Substitutions in a nanobody modelled against a lactose/cellobiose PTS IIB subunit

The starting design was a 118-residue nanobody (VHH) that sat with all three CDRs and part of its framework against the target, the lactose/cellobiose-specific IIB subunit of a phosphotransferase system (PTS) from Erysipelotrichales. All structures and binding effects described here came from computational models of the complex, and none was measured.

Target sequence: MNILLVCGMGASTSIVVNAMKEHLTEEEQDWVIEARSSQDVKEIAGKYDLVLLAPQVRYQKEMVEEYCTPLGVRVMVLDSFAYGTCNGESIMKMVRGELHHG

Starting nanobody sequence: EVQLQESGGGLVQAGGSLRLSCAASGSDFDYFSTGWYRQAPGKQREVVAVILDDGFKLYVDSVKGRFTISRDNAKNTVYLQMNSLKPEDTAVYYCNVRLAGRGAREEWGKGTLVTVSS

In silico complex, binder last:
């Protein structure tokens, strides 16, 4: 699985990506989790299975969906407190739920 | 190393206000988030409010409109202004910092007791 986290600030989001990676199962170790700014999404969305929006960029959800939906890429807004408390376990539970939802 | 000291707790009547302070000391730090958590007797610690490094603020629904988190960078201090206090706000309030950067670290204060009498 290739997962993209879309955020407003680059450096601070690496802590969230690392928290998510800490909760990958042995079977998920080949998953790719990356963080990029919303400016990049148009060029790169097709490389991913799921795009996660940080709460600070929730207002851009419709724009991101315009790029992602034609490519079959799902978009999900992260729970604000899971993101803000860096709760990798809660985030990954929601990610797995989204990927199985359909 | 970052050390956190809470202050401003105490006993207050319902409807009253308190302002909690969390002073950070030690070396300068680059933080991901600073937050306030609380633990009522017999309950698990819960998040109350978080301020992210870009100033984005998060509040649990039960305190929205009553509590305000803020940060004074010059003093390395985070505040929680608590208005319209209710007996259910009674808890020990803990300051938390999550640091951005290498060796991802979380630091907690020792807590300050807030008691809201009816």
């Amino acid at each position: 699985m290739n997962i993209l986290l879309v955020c407003g600030m680059g450096a601070s989001t690496s802590i969230v990506v690392n928290a998510m990676k800490e909760h990958l199962t042995e079977e998920e170790q080949d998953w790719v989790i990356e963080a990029r700014s919303s400016q990049d999404v148009k060029e790169i969305a097709g490389k991913y299975d799921l795009v996660l929006l940080a709460p600070q960029v929730r207002y851009q959800k419709e724009m991101v969906e315009e790029y992602c939906t034609p490519l079959g890429v799902r978009v999900m807004v992260l729970d604000s407190f899971a993101y803000g408390t860096c709760n990798g376990e809660s985030i990954m539970k929601m990610v797995r739920g989204e990927l199985h939802h359909g | 190393e970052v050390q956190l000291q809470e202050s401003g707790g105490g006993l207050v009547q319902a409807g009253g206000s308190l302002r909690l302070s969390c002073a950070a000391s030690g070396s300068d730090f680059d933080y991901f988030s600073t937050g306030w958590y609380r633990q009522a007797p017999g309950k698990q610690r819960e998040v109350v409010a978080v301020i992210l490094d870009d100033g984005f603020k998060l509040y649990v629904d039960s305190v929205k409109g009553r509590f305000t988190i803020s940060r004074d960078n010059a003093k390395n201090t985070v505040y929680l202004q608590m208005n319209s206090l209710k007996p259910e706000d009674t808890a020990v309030y803990y300051c938390n910092v999550r640091l951005a950067g290498r060796g991802a670290r979380e630091e907690w204060g020792k807590g300050t007791l807030v008691t809201v009498s009816s």

Residues are numbered sequentially along each chain, without an antibody numbering scheme. In CDR1, Phe32 lay between two helical stretches of the target, one bearing Ser12, Ile15 and Val16 and the other Tyr83 and Gly84, while Ser33 hydrogen-bonded to the Gly84 backbone. CDR2 stretched from the target's Pro55 and Gln56 loop to Ser80 and Phe81. Framework Val47 and CDR3 Arg98 met target Thr85, and CDR3 Ala104 rested on Ile15. Below, substituted residues are always the nanobody's, and the residues they contact are the target's.

Round 1 combined Asp53Ser, Leu58Asn and Leu99Ile. Leu58 had packed against Ser80 and Phe81, whereas Asp53 only grazed Ser12 and Leu99 only grazed Ile15. The variant was predicted to bind worse than the starting design and had no reliable pose. A polar amide may be a poor partner for the Phe81 ring, although the three effects could not be separated.

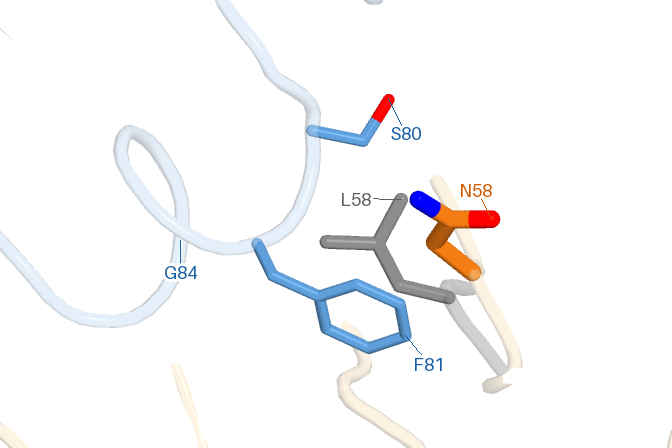
Leu58Asn near Ser80, Phe81 and Gly84, with the old side chain in gray, the new one in orange and target residues in blue. These views use one predicted model apiece and draw its polar contacts as dashes; the discussion ignores those that don't recur across predictions.

Round 2 introduced Phe32Leu, Leu52Phe and Asp53Leu. Phe32 had contacted both helical stretches, Leu52 lay against Gln56 and Tyr83, and Asp53 was marginal. Together they were predicted to diminish binding sharply. The nanobody could not be placed with confidence, perhaps because two closely packed side chains changed shape at once.

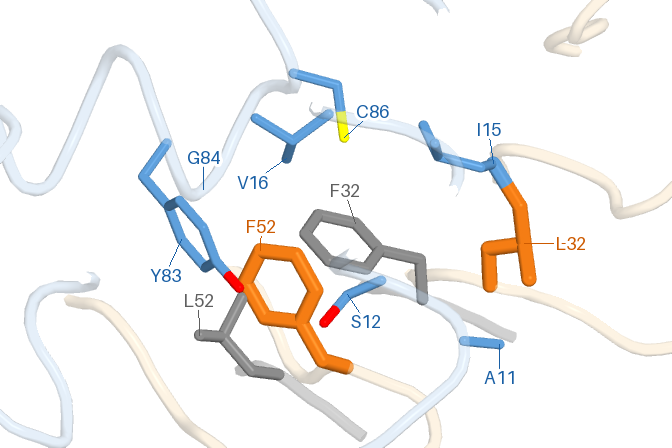
Phe32Leu and Leu52Phe with target Ser12, Ile15, Val16, Tyr83 and Gly84.

In round 3, Phe56Asn replaced the ring lying on Pro55 and Gln56, and Leu99Met altered a residue at the fringe of Ile15. Predicted binding was essentially unchanged, so the starting design remained the current lead. Asn56 only brushed Gln56, Met99 stayed peripheral, and Asp54 lost its hydrogen bond to Gln56. Gains elsewhere, including a hydrogen bond from the nanobody's Gly101 backbone to Ser14, may have compensated.

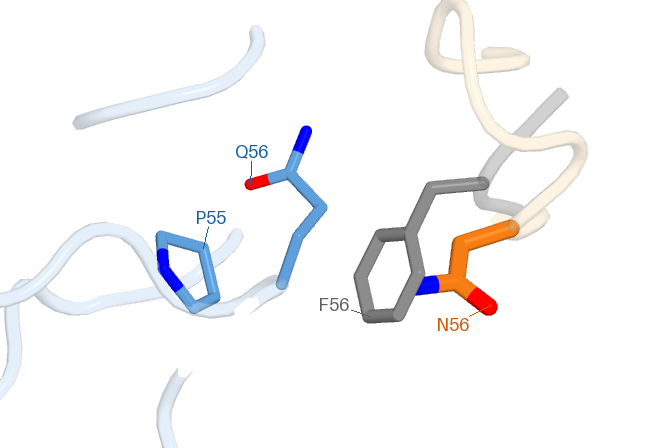
Phe56Asn beside target Pro55 and Gln56.

Round 4 tested Phe32Leu alone, removing the ring that touched Ser12, Ile15, Val16, Tyr83 and Gly84. This was expected to hurt binding, and no dependable pose emerged. Leucine is also hydrophobic, so the site probably needed the size and flat shape of an aromatic ring as well.

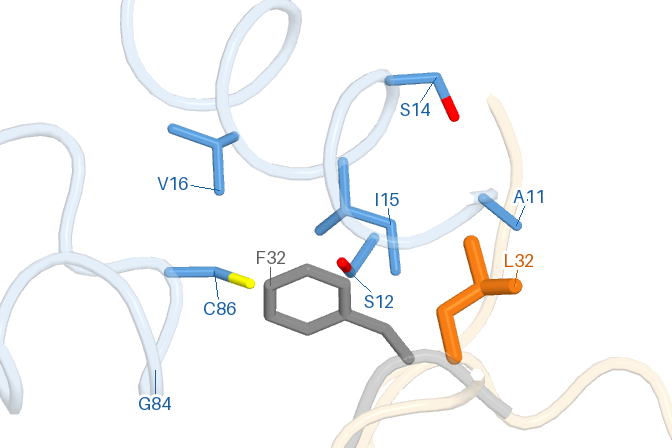
Phe32Leu among target Ser12, Ile15, Val16, Gly84 and Cys86.

Ala104Val, in round 5, enlarged a small CDR3 side chain resting on Ile15. The model indicated no real change in binding. Val104 packed against Ala19 instead, and Phe32 picked up Cys86. Exchanging one small nonpolar contact for another apparently made little difference.

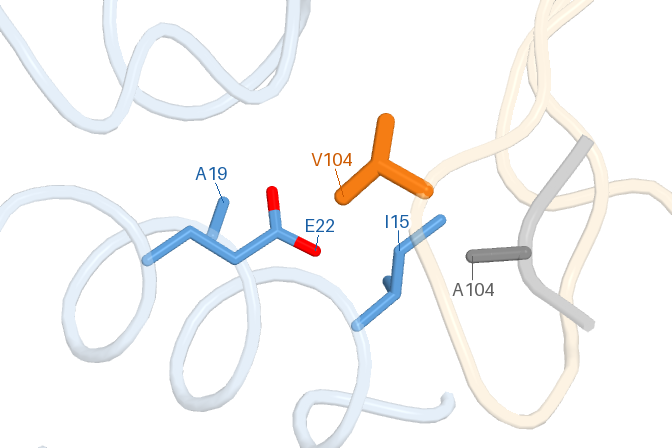
Ala104Val near target Ile15, Ala19 and Glu22.

Round 6 altered CDR2 with Asp53Val, Asp54Ala and Phe56Pro. Asp53 had skimmed Ser12, Asp54 had hydrogen-bonded to Gln56, and Phe56 had covered Pro55 and Gln56. The variant was predicted to bind about as well as the current lead. Ala54 scarcely reached Gln56 and Pro56 had no stable contact, but the Val53 backbone now hydrogen-bonded to Gln56, and Leu52 traded Gln56 for Gly84. This edge of the interface seemed able to rearrange at little cost.

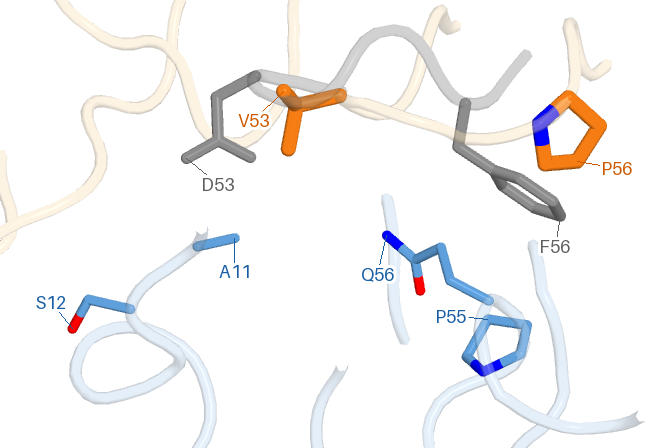
Asp53Val and Phe56Pro with target Ser12, Pro55 and Gln56.

Round 7 brought together Val50His, Leu58Ile and Tyr59Arg. Val50 had lightly touched Phe81, Gly84 and Thr85, Leu58 packed on Ser80 and Phe81, and Tyr59 just reached Phe81. The set was predicted to bind far worse and gave no trustworthy pose. A bulkier, polar histidine may have crowded the helix, but no single substitution could be blamed.

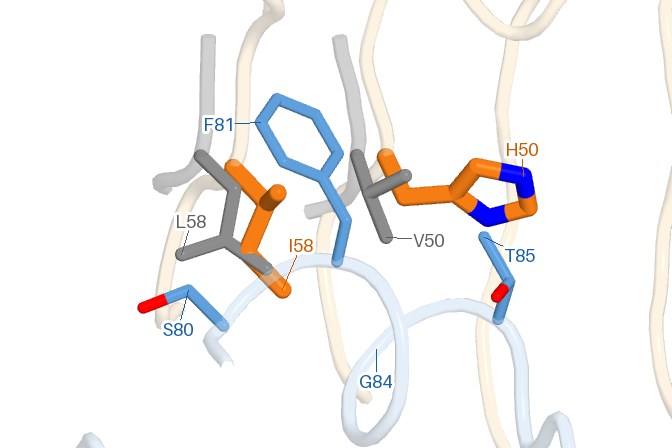
Leu58Ile and Val50His opposite target Ser80, Phe81, Gly84 and Thr85.

Round 8 placed a smaller, more polar ring at the Pro55 and Gln56 contact through Phe56His. The predicted effect on binding was neutral. His56 held no lasting contact, while Phe32 gained Cys86 and Arg98 gained Ile15. Together with the asparagine and proline variants, this suggested that packing at position 56 contributed little.

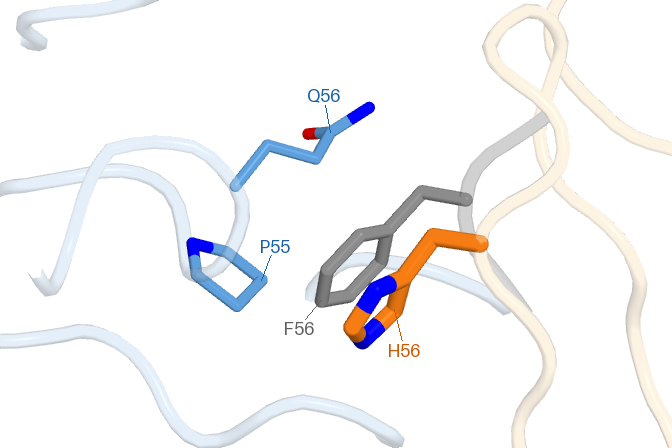
Phe56His next to target Pro55 and Gln56.

Round 9 paired Asp53Asn, at the margin of Ser12, with Arg98Ile, which removed a side chain that packed on Thr85 and hydrogen-bonded to its backbone. The pair was predicted to boost binding and became the current lead. Ile98 kept the Thr85 packing without the hydrogen bond, and Asn53 lightly touched Met9 and Ser12. Both substitutions removed a charge beside uncharged target residues, which may have lowered the cost of shedding water. Their separate shares were unknown.

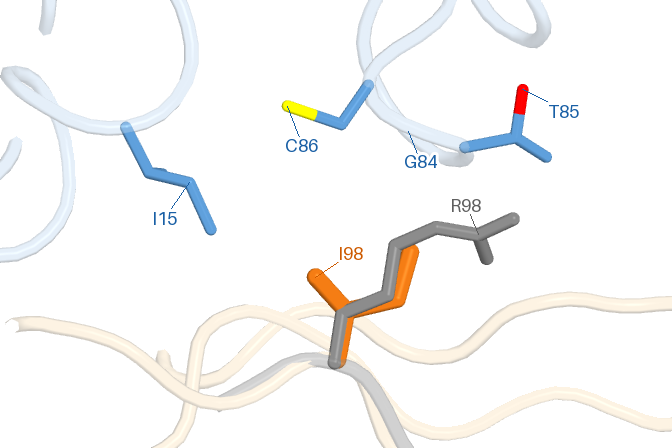
Arg98Ile with target Ile15, Gly84, Thr85 and Cys86.

Round 10 applied Phe32Leu and Ser33Asp to the new lead, in which Phe32 packed on Ile15, Val16, Tyr83 and Gly84, and Ser33 bonded to the Gly84 backbone. A large loss of binding was predicted, with no reliable pose. Beyond the loss of the ring, aspartate probably could not stand in for the serine hydroxyl as a hydrogen-bond donor.

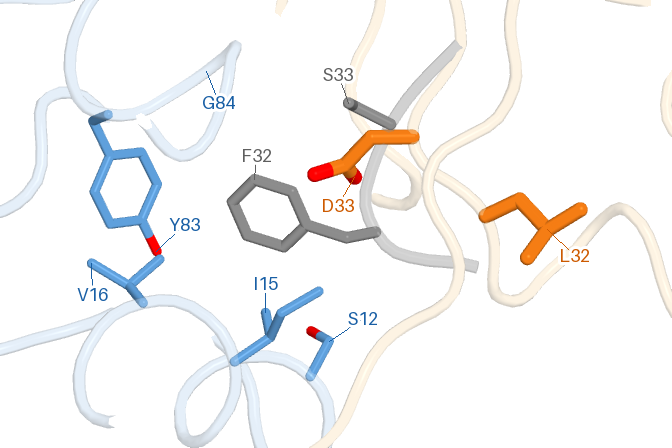
Phe32Leu and Ser33Asp laid onto the earlier design's pose, with target Ile15, Val16, Tyr83 and Gly84.

Asn53Arg and Asp54Asn followed in round 11. Asn53 had been in slight contact with Met9 and Ser12, and Asp54 packed on Met9 while hydrogen-bonding to Gln56. These substitutions were expected to hurt binding badly, and the pose became uncertain. Since position 54 had tolerated alanine in round 6, the long, charged arginine was the likelier cause, though it was not tested alone.

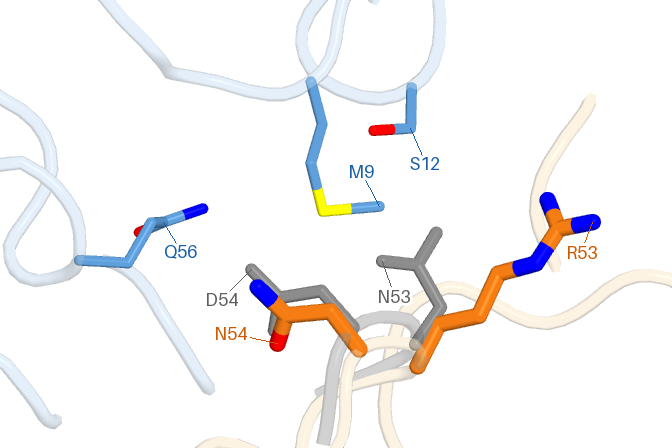
Asp54Asn and Asn53Arg near target Met9, Ser12 and Gln56.

In round 12, Phe32Ile replaced the ring between the helices, and Asp54Tyr replaced the partner of Met9 and Gln56. The variant was predicted to bind much worse and lacked a convincing pose. Isoleucine presumably shared leucine's shortcomings at position 32, and the bulky tyrosine may have added to the penalty.

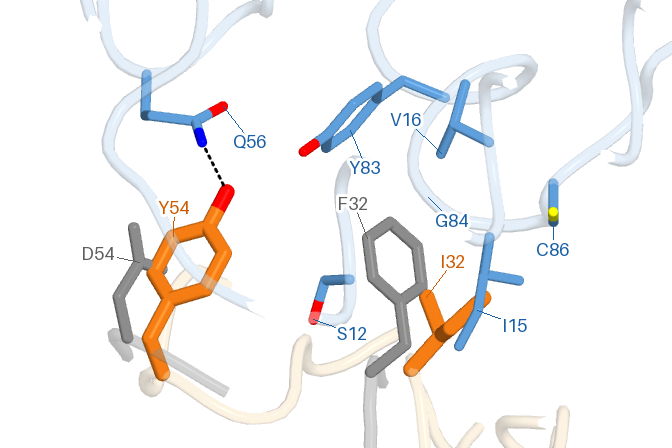
Phe32Ile and Asp54Tyr with target Ile15, Val16, Gln56, Tyr83 and Gly84.

Round 13 made the single substitution Leu58Ile at the contact with Ser80 and Phe81. It was expected to help binding and was carried forward in the current lead. Ile58 touched the same residues, so the contacts did not explain the gain, although branching nearer the backbone may have given a closer fit. In hindsight, the loss in round 7 more likely came from Val50His or Tyr59Arg.

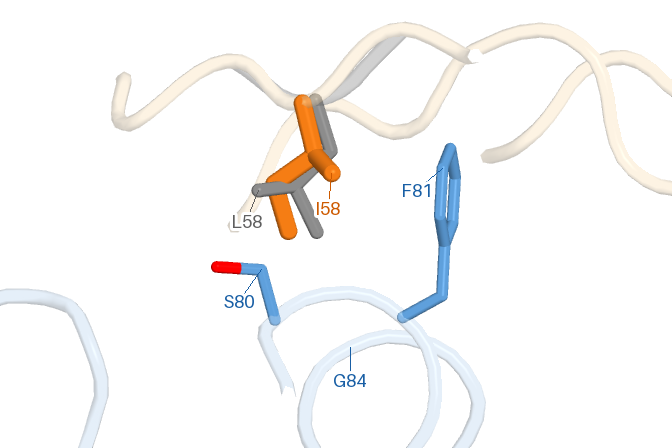
Leu58Ile beside target Ser80, Phe81 and Gly84.

Round 14 combined Leu52Asp, Asn53Ser and Phe56Tyr. Leu52 had packed against Gln56, Tyr83 and Gly84, Asn53 grazed Ser12, and Phe56 lay on Pro55 and Gln56. The combination was predicted to diminish binding greatly, leaving no well-defined pose. Position 56 had accepted varied side chains, so a plausible cause was the charge placed against Tyr83 at position 52.

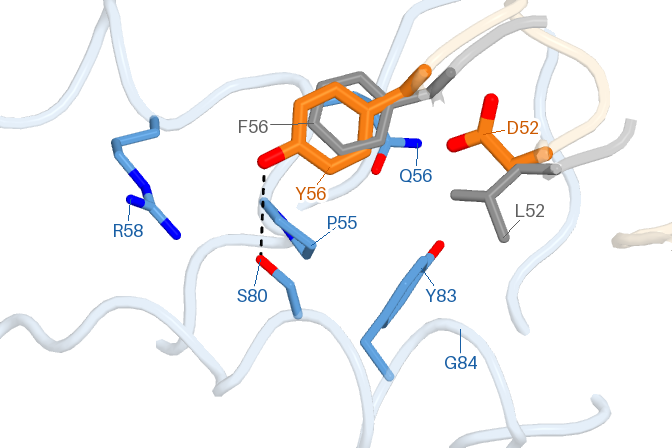
Phe56Tyr and Leu52Asp with target Pro55, Gln56, Tyr83 and Gly84.

Phe32Pro, in round 15, again changed the residue spanning Ile15, Val16, Tyr83 and Gly84. Predicted binding fell steeply. Pro32 touched only Ser12 and Ile15, and Ala104 lost its contact with Ile15. Proline was apparently too short to reach the second helix and may also have distorted CDR1.

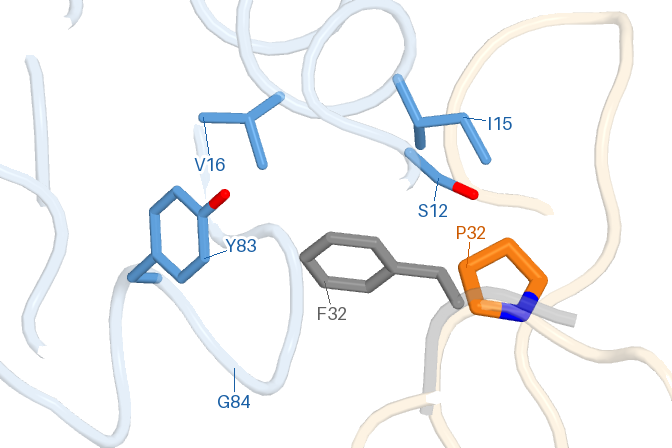
Phe32Pro among target Ser12, Ile15, Val16, Tyr83 and Gly84.

Round 16 introduced Phe32Tyr, Thr34Glu and Ala100Leu. Phe32 bridged the helices, Thr34 had no consistent target contact, and Ala100 only skimmed Ser12 and Ile15. This variant was predicted to bind better and became the current lead. Tyr32 retained the ring's contacts, added Cys86 and hydrogen-bonded to the Tyr83 backbone. Leu100 packed on Ile15, while Glu34 made no steady contact. Elsewhere, Asp54 gained packing on Met9 and Ile98 lost it on Cys86. The new hydroxyl and the larger nonpolar side chain could both have contributed, but neither was isolated.

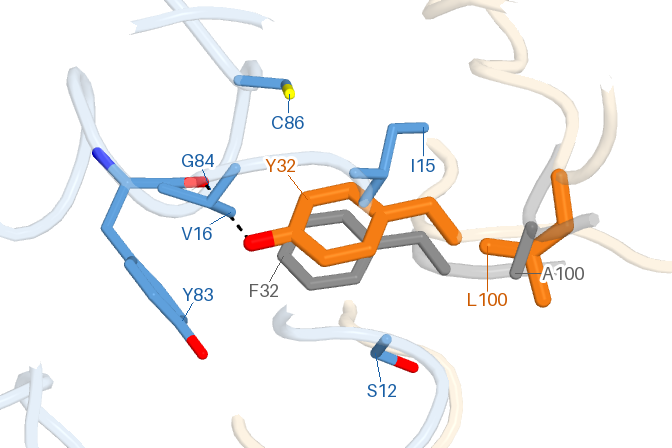
Phe32Tyr and Ala100Leu with target Ile15, Val16, Tyr83, Gly84 and Cys86.

In round 17, Tyr32Gly removed the side chain that lay between the helices and bonded to the Tyr83 backbone. This was expected to hurt binding severely, and the complex could not be modelled with confidence. Glycine probably left the site empty and made the loop more flexible.

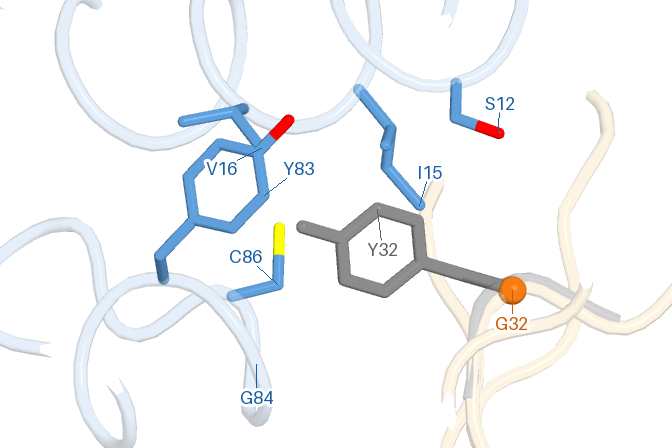
Tyr32Gly laid onto the earlier design's pose, with target Ile15, Val16, Tyr83, Gly84 and Cys86.

Round 18 comprised Tyr32Asp, Ile58Ser and Gly103Tyr. Tyr32 had joined the two helices, Ile58 packed on Ser80 and Phe81, and Gly103 only brushed Ile15. Far worse binding was predicted, without a reliable pose. Small polar residues had replaced two side chains facing largely nonpolar surfaces, which probably accounted for much of the loss. The effect of Tyr103 was unresolved.

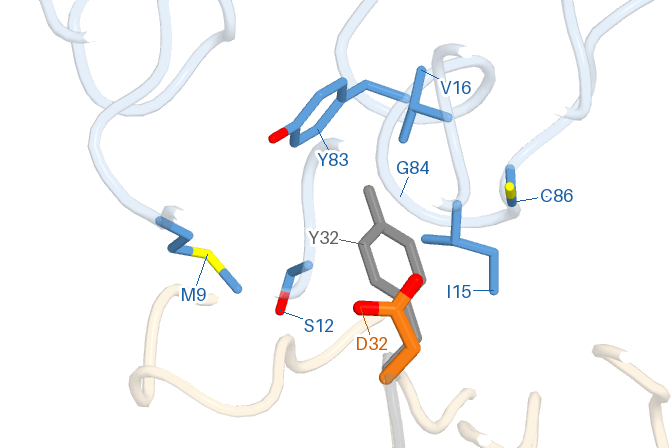
Tyr32Asp laid onto the earlier design's pose, with target Ile15, Val16, Tyr83, Gly84 and Cys86.

Round 19 paired Tyr32Leu, at the site between the helices, with Ala104Tyr, where alanine touched Ile15 and Cys86. The pair was predicted to diminish binding substantially. Leu32 made only glancing contacts and lacked the hydrogen bond to Tyr83. Tyr104 kept the alanine's partners and Leu100 gained Ser12, but Leu52 lost Gly84. An aromatic ring at position 104 seemingly could not make up for its absence at position 32.

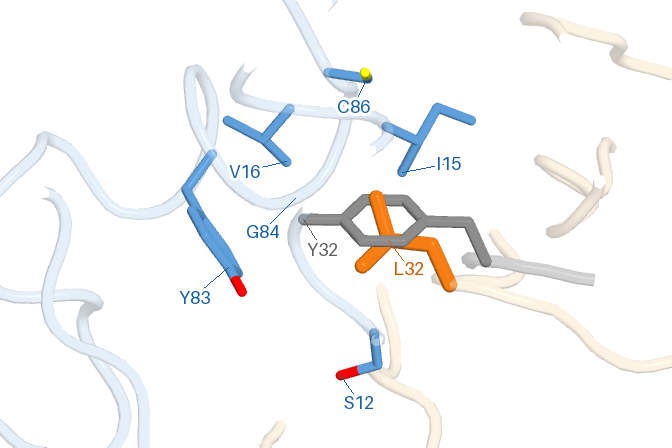
Tyr32Leu among target Ser12, Ile15, Val16, Tyr83, Gly84 and Cys86.

The best design overall was that of round 16, which carried Phe32Tyr, Thr34Glu, Asp53Asn, Leu58Ile, Arg98Ile and Ala100Leu. It was predicted to bind far better than the starting design, and its interface was modelled with confidence.

Final nanobody sequence: EVQLQESGGGLVQAGGSLRLSCAASGSDFDYYSEGWYRQAPGKQREVVAVILNDGFKIYVDSVKGRFTISRDNAKNTVYLQMNSLKPEDTAVYYCNVILLGRGAREEWGKGTLVTVSS

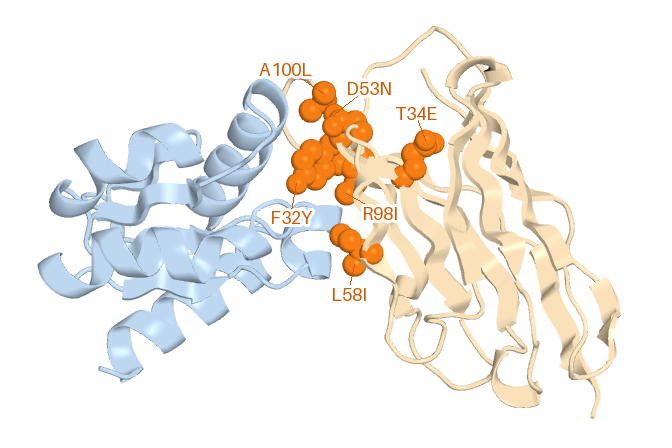
The whole final complex, with the target in pale blue, the nanobody in pale orange and side chains that differ from the start as orange spheres.

For this target, the predictions favored above all an aromatic residue at nanobody position 32, packed among target Ile15, Val16, Tyr83, Gly84 and Cys86. Tyrosine there also hydrogen-bonded to the Tyr83 backbone, and neighboring Ser33 to that of Gly84. Around this center they favored nonpolar side chains: Val47, Val50, Ile58 and Val60 against target Phe81, Leu52 against Tyr83 and Gly84, Ile98 against Thr85, and Leu100 and Ala104 against Ile15. At the more polar edge, the final model had Asn53 hydrogen-bonded to Ser12 and Asp54 to Gln56, while positions 56 and 104 tolerated some variation.

The clearest thing to avoid was a non-aromatic residue at position 32, since every such variant was predicted to bind worse. The predictions also disfavored aspartate at 33 or 52, histidine at 50, arginine at 53 and small polar residues at 58, although each of these was seen only alongside other substitutions.